# Tuning a minibinder against leucine-responsive regulatory protein

The target is leucine-responsive regulatory protein.

Target sequence: MSTKTRALDNQDRRILRALQKNARVSNAELAEQVGMSTTACWNRTRQLESEGYIRGYVALLDQQKLGLADIVLLEVTLDRHDDDALARFGAELATLTEVLEAYLVSGDYDYLVKVAVDGTAGYERFLREKLYKIAGIRHSRSMFALRCMKSIPSVQI

Starting binder: GDDEDEVVITFEFENRRPTDDERVYEFVFFIRVGGQTGRFKVKVTVRNPKGSLSVAFRIAKKYLDLLRKSSSLEEAEAILEEFEEELERELRR

A model of the two together, with the target as the first chain:
Amino acid sequence: MSTKTRALDNQDRRILRALQKNARVSNAELAEQVGMSTTACWNRTRQLESEGYIRGYVALLDQQKLGLADIVLLEVTLDRHDDDALARFGAELATLTEVLEAYLVSGDYDYLVKVAVDGTAGYERFLREKLYKIAGIRHSRSMFALRCMKSIPSVQI
Amino acid sequence: GDDEDEVVITFEFENRRPTDDERVYEFVFFIRVGGQTGRFKVKVTVRNPKGSLSVAFRIAKKYLDLLRKSSSLEEAEAILEEFEEELERELRR
């Protein structure tokens, strides 16, 4: 009856690291890479999924080929800092398709937001038609990312 | 070489709301030209914010195109002084 989330062992970590490099590998290839039988590898992988260590699998898309080559980092300060005002703003941000990441942060501003747009014109349109339609912004500051030096979709172990 | 003639331009944009009826727009340009780099602020107080963002960025586009043709930081600064003057003419009252 006492099924518990167990600590990751070295075999679990090998599976996770291999899948982070190529999640389209067959179970047979994965088992070979990590030094397990195919049955054990399959069971361990399913367990990692069911325990939530593996949250899902996604494709990584090329933003330039999709016409969304420009990343803008945006700092937003709100008029009000009560929990309701912060939560409402965050919920509005979460609906915007241009927004890739949005964080409620500690420090000199309230939200740090990462957006993908098509140039300065795309960014102006995003500000006018989306961001500045949300009530409560006192101050915003934005910076175009010149070059992405590193971006990974998940932590590495 | 031809690599010394490259003009590299980027900017930060700030929008502040000191009152319900006012906005302050600020562009901070970072410019490399003629092997030198400079940082320049262009700021305008906007009394009627309706439509003003689009106007500000349209004017900014014009001056970005001029900056790409500049050959020195002195020329770039003069171009940005004109940008600020045009922003003030179009957006300040």

All structures and outcomes here are computed predictions, untested by experiment.

## Val8→Glu/Asn15→Arg/Ser54→Thr

By the model's reckoning, this mutant binds more strongly than the starting design. On the binder's first strand, Arg15 keeps asparagine's packing against target Tyr132 and its backbone pairing with target Ser140, but trades a hydrogen bond to Tyr132 for one to the target's Ile137 backbone. Arginine's longer reach may help, though no swap is tested alone.

On the binder's helix, Thr54 hydrogen-bonds to target Glu124 and Arg128 as serine did, while position 8 makes no lasting contact. This becomes the working design.

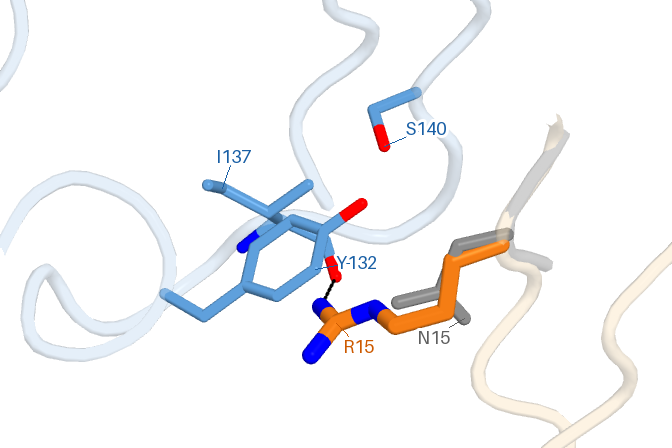
Asn15→Arg, with the old side chain gray, the new one orange, and target Tyr132, Ile137 and Ser140 blue. Throughout, dashed lines are the polar contacts of just the one model drawn; the description keeps to bonds found in a majority of the models.

## Glu12→Asn/Phe13→Trp/Arg15→Phe/Arg16→Asn

If the working design acquires these swaps, the predicted complex is far less stable. The model cannot place the binder reliably, so only the old contacts offer clues. Binder Glu12 had a salt bridge with target Arg141, which neutral asparagine cannot form, and tryptophan may be too bulky where Phe13 rested on target Leu127.

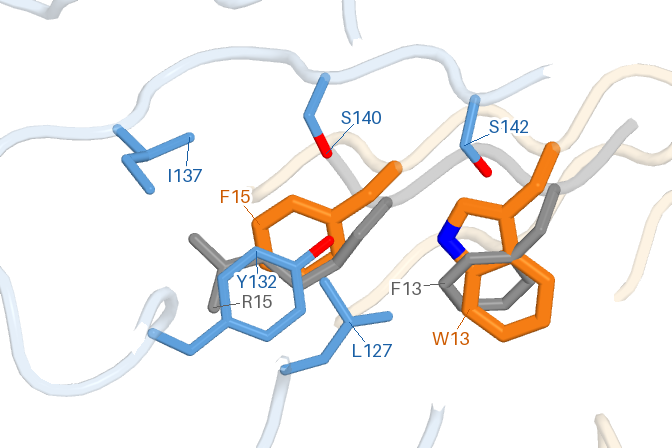
Phe13→Trp/Arg15→Phe, with target Leu127, Tyr132 and Ile137.

## Glu12→Lys/Phe13→Tyr/Arg15→Met

There is reason to expect much weaker binding from this trio, and no dependable complex emerges. Lysine could repel target Arg141, tyrosine brings a hydroxyl to the greasy contact with target Leu127, and methionine cannot donate arginine's side-chain hydrogen bond. Any of these might contribute.

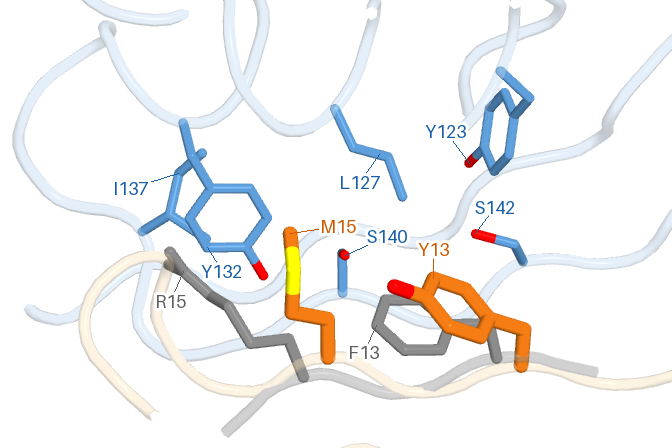
Phe13→Tyr/Arg15→Met, with target Tyr123, Leu127, Tyr132 and Ile137.

## Phe13→Arg/Arg15→Leu/Arg16→Thr/Phe57→His

The model rates this mutant a far weaker binder than the working design and leaves its position uncertain. The binder's strand and helix both met target Leu127, through Phe13 and Phe57 respectively. Making both more polar plausibly spoils that hydrophobic cluster.

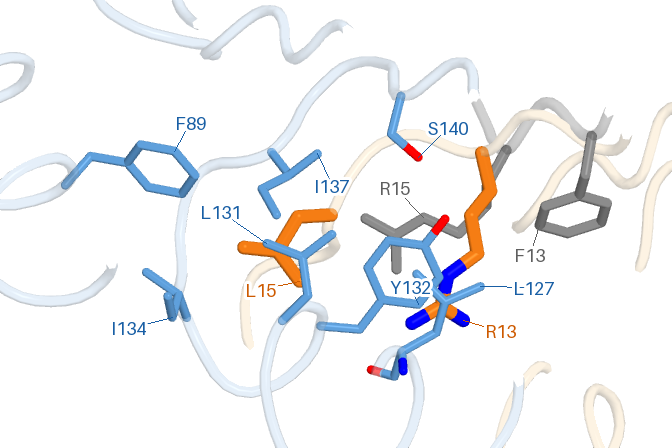
Phe13→Arg/Arg15→Leu overlaid on the working design's pose, with target Leu127, Leu131, Tyr132 and Ile137.

## Arg15→Phe/Phe57→Leu

With this pair, the complex is expected to be less stable. Binder Phe15 lies against target Tyr132 and Ile137 but loses the hydrogen bond to the latter's backbone. Leu57 still touches target Leu127, while leaving Glu124 for Arg128 and Tyr132.

Packing shifts elsewhere too, and binder Glu14 loses a salt bridge to target Arg141. The new nonpolar contacts apparently do not repay the losses, so the working design stands.

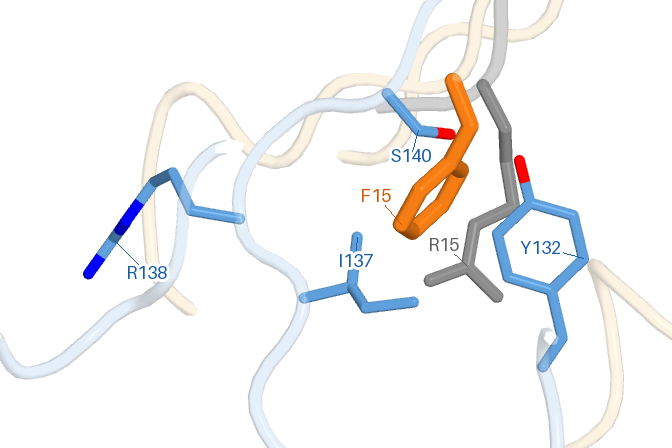
Arg15→Phe, with target Tyr132, Ile137, Arg138 and Ser140.

## Arg16→Glu/Lys61→Asp

These charge reversals can be expected to strengthen binding. On the binder's helix, Lys61 had no consistent partner, whereas Asp61 hydrogen-bonds to target Thr120. Glu16 leans on target His139 as arginine did, and binder Phe57 picks up target Tyr123.

An acid at 16 may better suit a target strand bearing Arg138 and Arg141, but either swap could be responsible. Both join the working design.

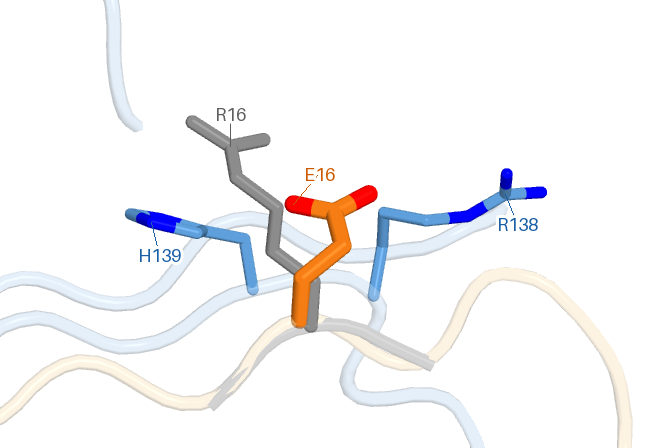
Arg16→Glu, with target Arg138 and His139.

## Phe11→Ile/Glu12→Gln/Leu53→Gly/Phe57→Met

As the model sees it, this mutant binds far more weakly, with no trustworthy placement. Binder Leu53 sat among target Glu124, Leu127, Arg128 and Tyr132. Glycine would leave that space empty and could loosen the binder's helix. Two aromatic rings and the charge that paired with target Arg141 also disappear, so the blame may be shared.

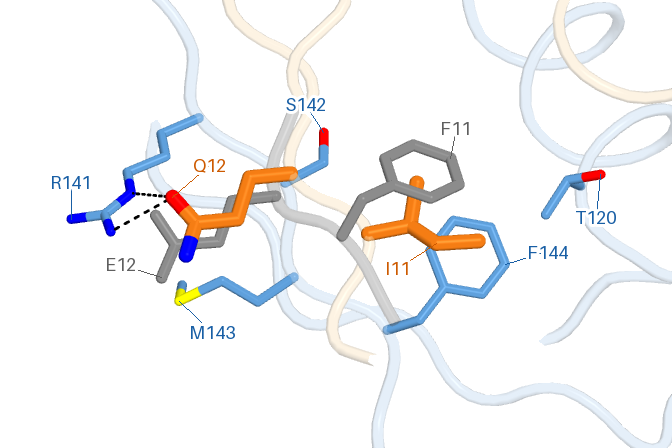
Phe11→Ile/Glu12→Gln, with target Thr120, Arg141, Met143 and Phe144.

## Glu16→Leu/Leu53→Phe

Should the binder take on these swaps, the modelled complex becomes much less stable, and its geometry is unresolved. Phenylalanine is hydrophobic like leucine, but its rigid ring may not fit against the target helix around Arg128 and Tyr132. Removing the acid beside target His139 could matter too.

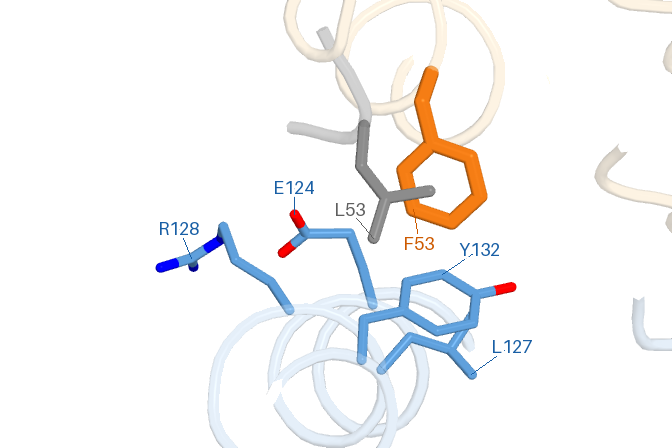
Leu53→Phe, with target Glu124, Leu127, Arg128 and Tyr132.

## Arg15→Trp/Arg17→Gln/Thr54→Asn/Asp61→Asn

The expectation here is much weaker binding. Binder Trp15 spreads over more of the target, yet positions 15 and 17 both lose their hydrogen bonds to the target's Ile137 backbone. Gln17 also gives up a salt bridge to target Asp79.

On the binder's helix, Asn54 merely rests against target Arg128, without threonine's hydrogen bonds, while Asn61 retains the bond to target Thr120. Broader packing seems a poor substitute for the missing polar links.

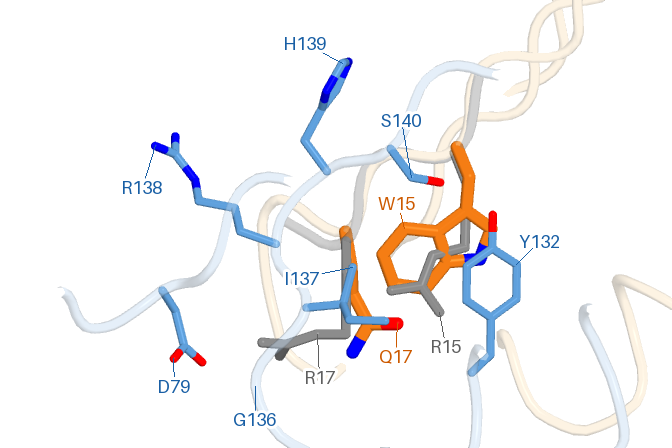
Arg15→Trp/Arg17→Gln, with target Asp79, Tyr132, Ile137 and Arg138.

## Glu14→Lys/Arg15→Ser/Glu16→Asp/Leu53→Met

The model judges this mutant a far weaker binder. Lys14 puts a positive charge near target Arg141, where glutamate made a salt bridge. Ser15 keeps its backbone pairing but no longer reaches target Tyr132 or Ile137, and the shorter Asp16 only grazes target Arg138 and His139. Met53 preserves leucine's contacts, which makes the strand swaps the likelier cause.

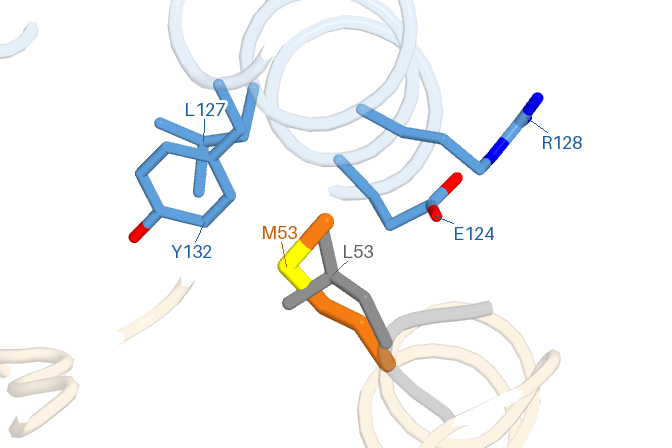
Leu53→Met, with target Glu124, Leu127, Arg128 and Tyr132.

## Glu14→Ile/Glu16→Phe/Arg17→Glu/Leu53→Ile

Given these swaps, the complex is predicted to be far less stable, and the binder has no clear docking position. Glu17 would bring a negative charge toward target Asp79, turning attraction into repulsion. The binder also loses two acids facing a basic target strand, and isoleucine, branched nearer the backbone, may fill Leu53's spot poorly.

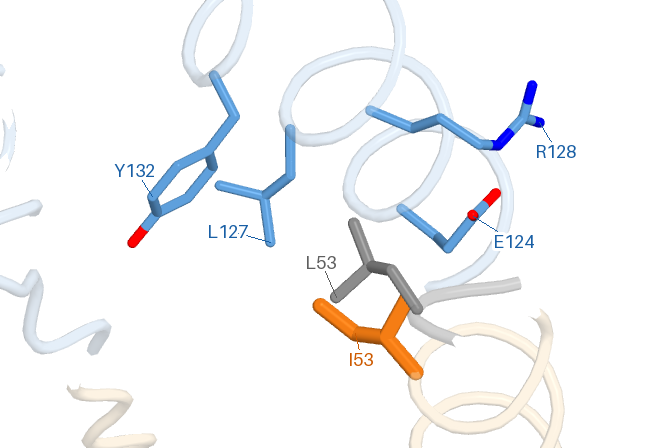
Leu53→Ile, with target Glu124, Leu127, Arg128 and Tyr132.

## Phe11→Tyr/Glu16→Ala

There are grounds to expect that this pair weakens binding sharply. Binder Tyr11 stays against target Phe144 but loses target Thr120, and Ala16 scarcely reaches target His139. A hydroxyl may be costly in a nonpolar spot, though these modest contact changes do not fully explain so large a drop.

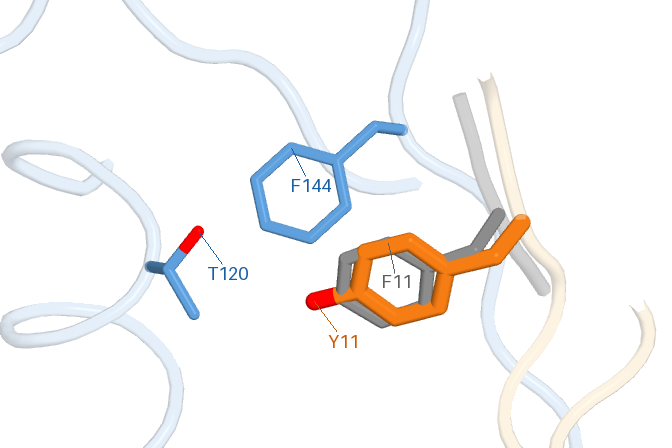
Phe11→Tyr, with target Thr120 and Phe144.

## Phe13→Arg/Glu16→Ser/Phe57→Tyr

By the model's estimate, this mutant binds far less well, and its placement is too uncertain to read. Once again, both binder phenylalanines that met target Leu127 become more polar. Burying arginine's charge there is a plausible penalty, though it cannot be separated from the other swaps.

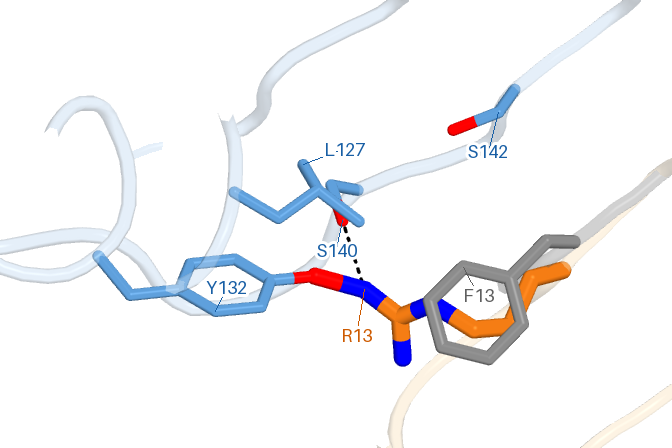
Phe13→Arg, with target Leu127, Tyr132, Ser140 and Ser142.

## Ile9→Val/Phe11→Leu/Glu14→Asn/Ser52→Val

Once the binder carries these swaps, the computed complex is more stable. Leu11 lets go of target Thr120 but still packs against target Phe144 and now pairs with its backbone. Binder Thr10 also bonds to that backbone, and the previously introduced Glu8 gains a salt bridge to target Arg147. Perhaps the smaller leucine lets the strands close up.

Asn14 still touches target Arg141, but gives up the salt bridge and a hydrogen bond to target His139. Val9 just brushes target Leu146, and Val52 has no regular partner. All four swaps enter the working design, their individual effects unknown.

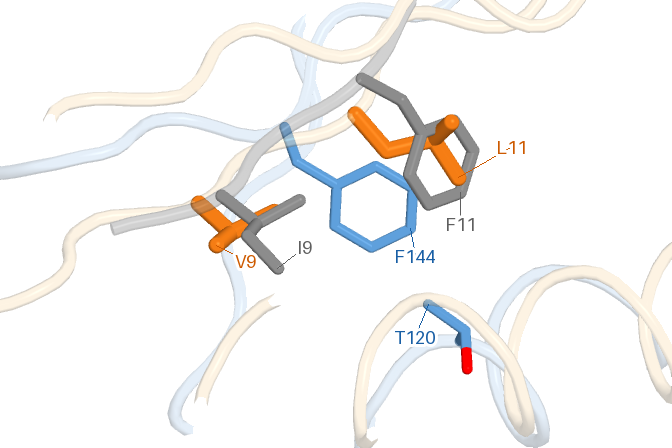
Phe11→Leu/Ile9→Val, with target Thr120 and Phe144.

## Asp3→Gly/Asp21→Glu

Binding is expected to be about the same with this pair. Both positions lie in binder loops and make no sustained contact with the target before or after, which fits the result. Neither swap is kept.

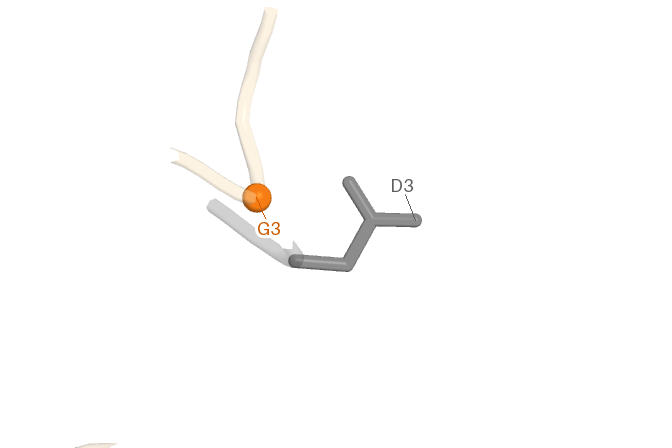
Asp3→Gly, with no target residue near enough to draw.

## Glu8→Arg/Leu53→Lys

In the model's view, this mutant is a much weaker binder, with no convincing bound arrangement. Arg8 would face target Arg147 with a like charge in place of a salt bridge. Lys53 would put another positive charge where leucine nestled against target Arg128 and Tyr132. The working design stays as it is.

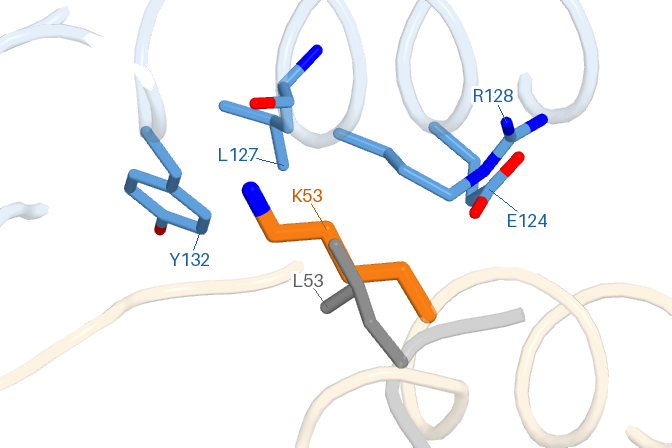
Leu53→Lys overlaid on the working design's pose, with target Glu124, Leu127, Arg128 and Tyr132.

## The resulting design

The best design overall carries Val8→Glu/Ile9→Val/Phe11→Leu/Glu14→Asn/Asn15→Arg/Arg16→Glu/Ser52→Val/Ser54→Thr/Lys61→Asp. It is predicted to bind far better than the starting design, through a confidently modelled interface.

Final binder: GDDEDEVEVTLEFNRERPTDDERVYEFVFFIRVGGQTGRFKVKVTVRNPKGVLTVAFRIADKYLDLLRKSSSLEEAEAILEEFEEELERELRR

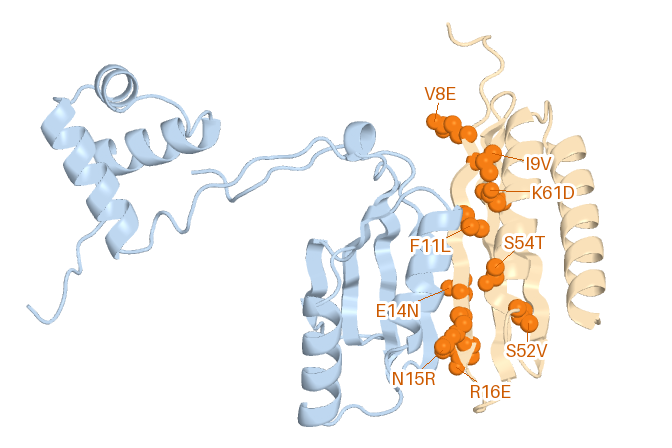
The final complex, with the target pale blue, the binder pale orange, and side chains changed from the start as orange spheres.

## What this target wants

The predictions favor a binder strand whose positions 11, 13, 15 and 17 pair backbone to backbone with target Phe144, Ser142, Ser140 and Arg138, backed by a helix lying against the target's helix. Because swaps always come in groups, preferences at single positions are inferences.

Along the strand, the favored charges complement the target's: binder Glu8, Glu12 and Glu16 meet target Arg147, Arg141 and Arg138, and binder Arg17 meets target Asp79. Arginines at 15 and 17 also donate hydrogen bonds to the target's Ile137 backbone. Position 14 can do without its charge, since asparagine is tolerated.

For packing, the predictions favor binder Leu11 against target Phe144, binder Phe13 and Phe57 against target Leu127, and binder Leu53 beside target Arg128 and Tyr132. Short polar side chains complete the helix face, with Thr54 bonding to target Glu124 and Arg128, and Asp61 to target Thr120.

They disfavor like charges across the interface, polar or bulkier replacements at binder positions 11, 13 and 57, and trading the hydrogen bonds of Arg15 and Arg17 for extra packing. Every mutant that replaces binder Phe13 or Leu53 is predicted to bind far worse, so those are the first residues to preserve.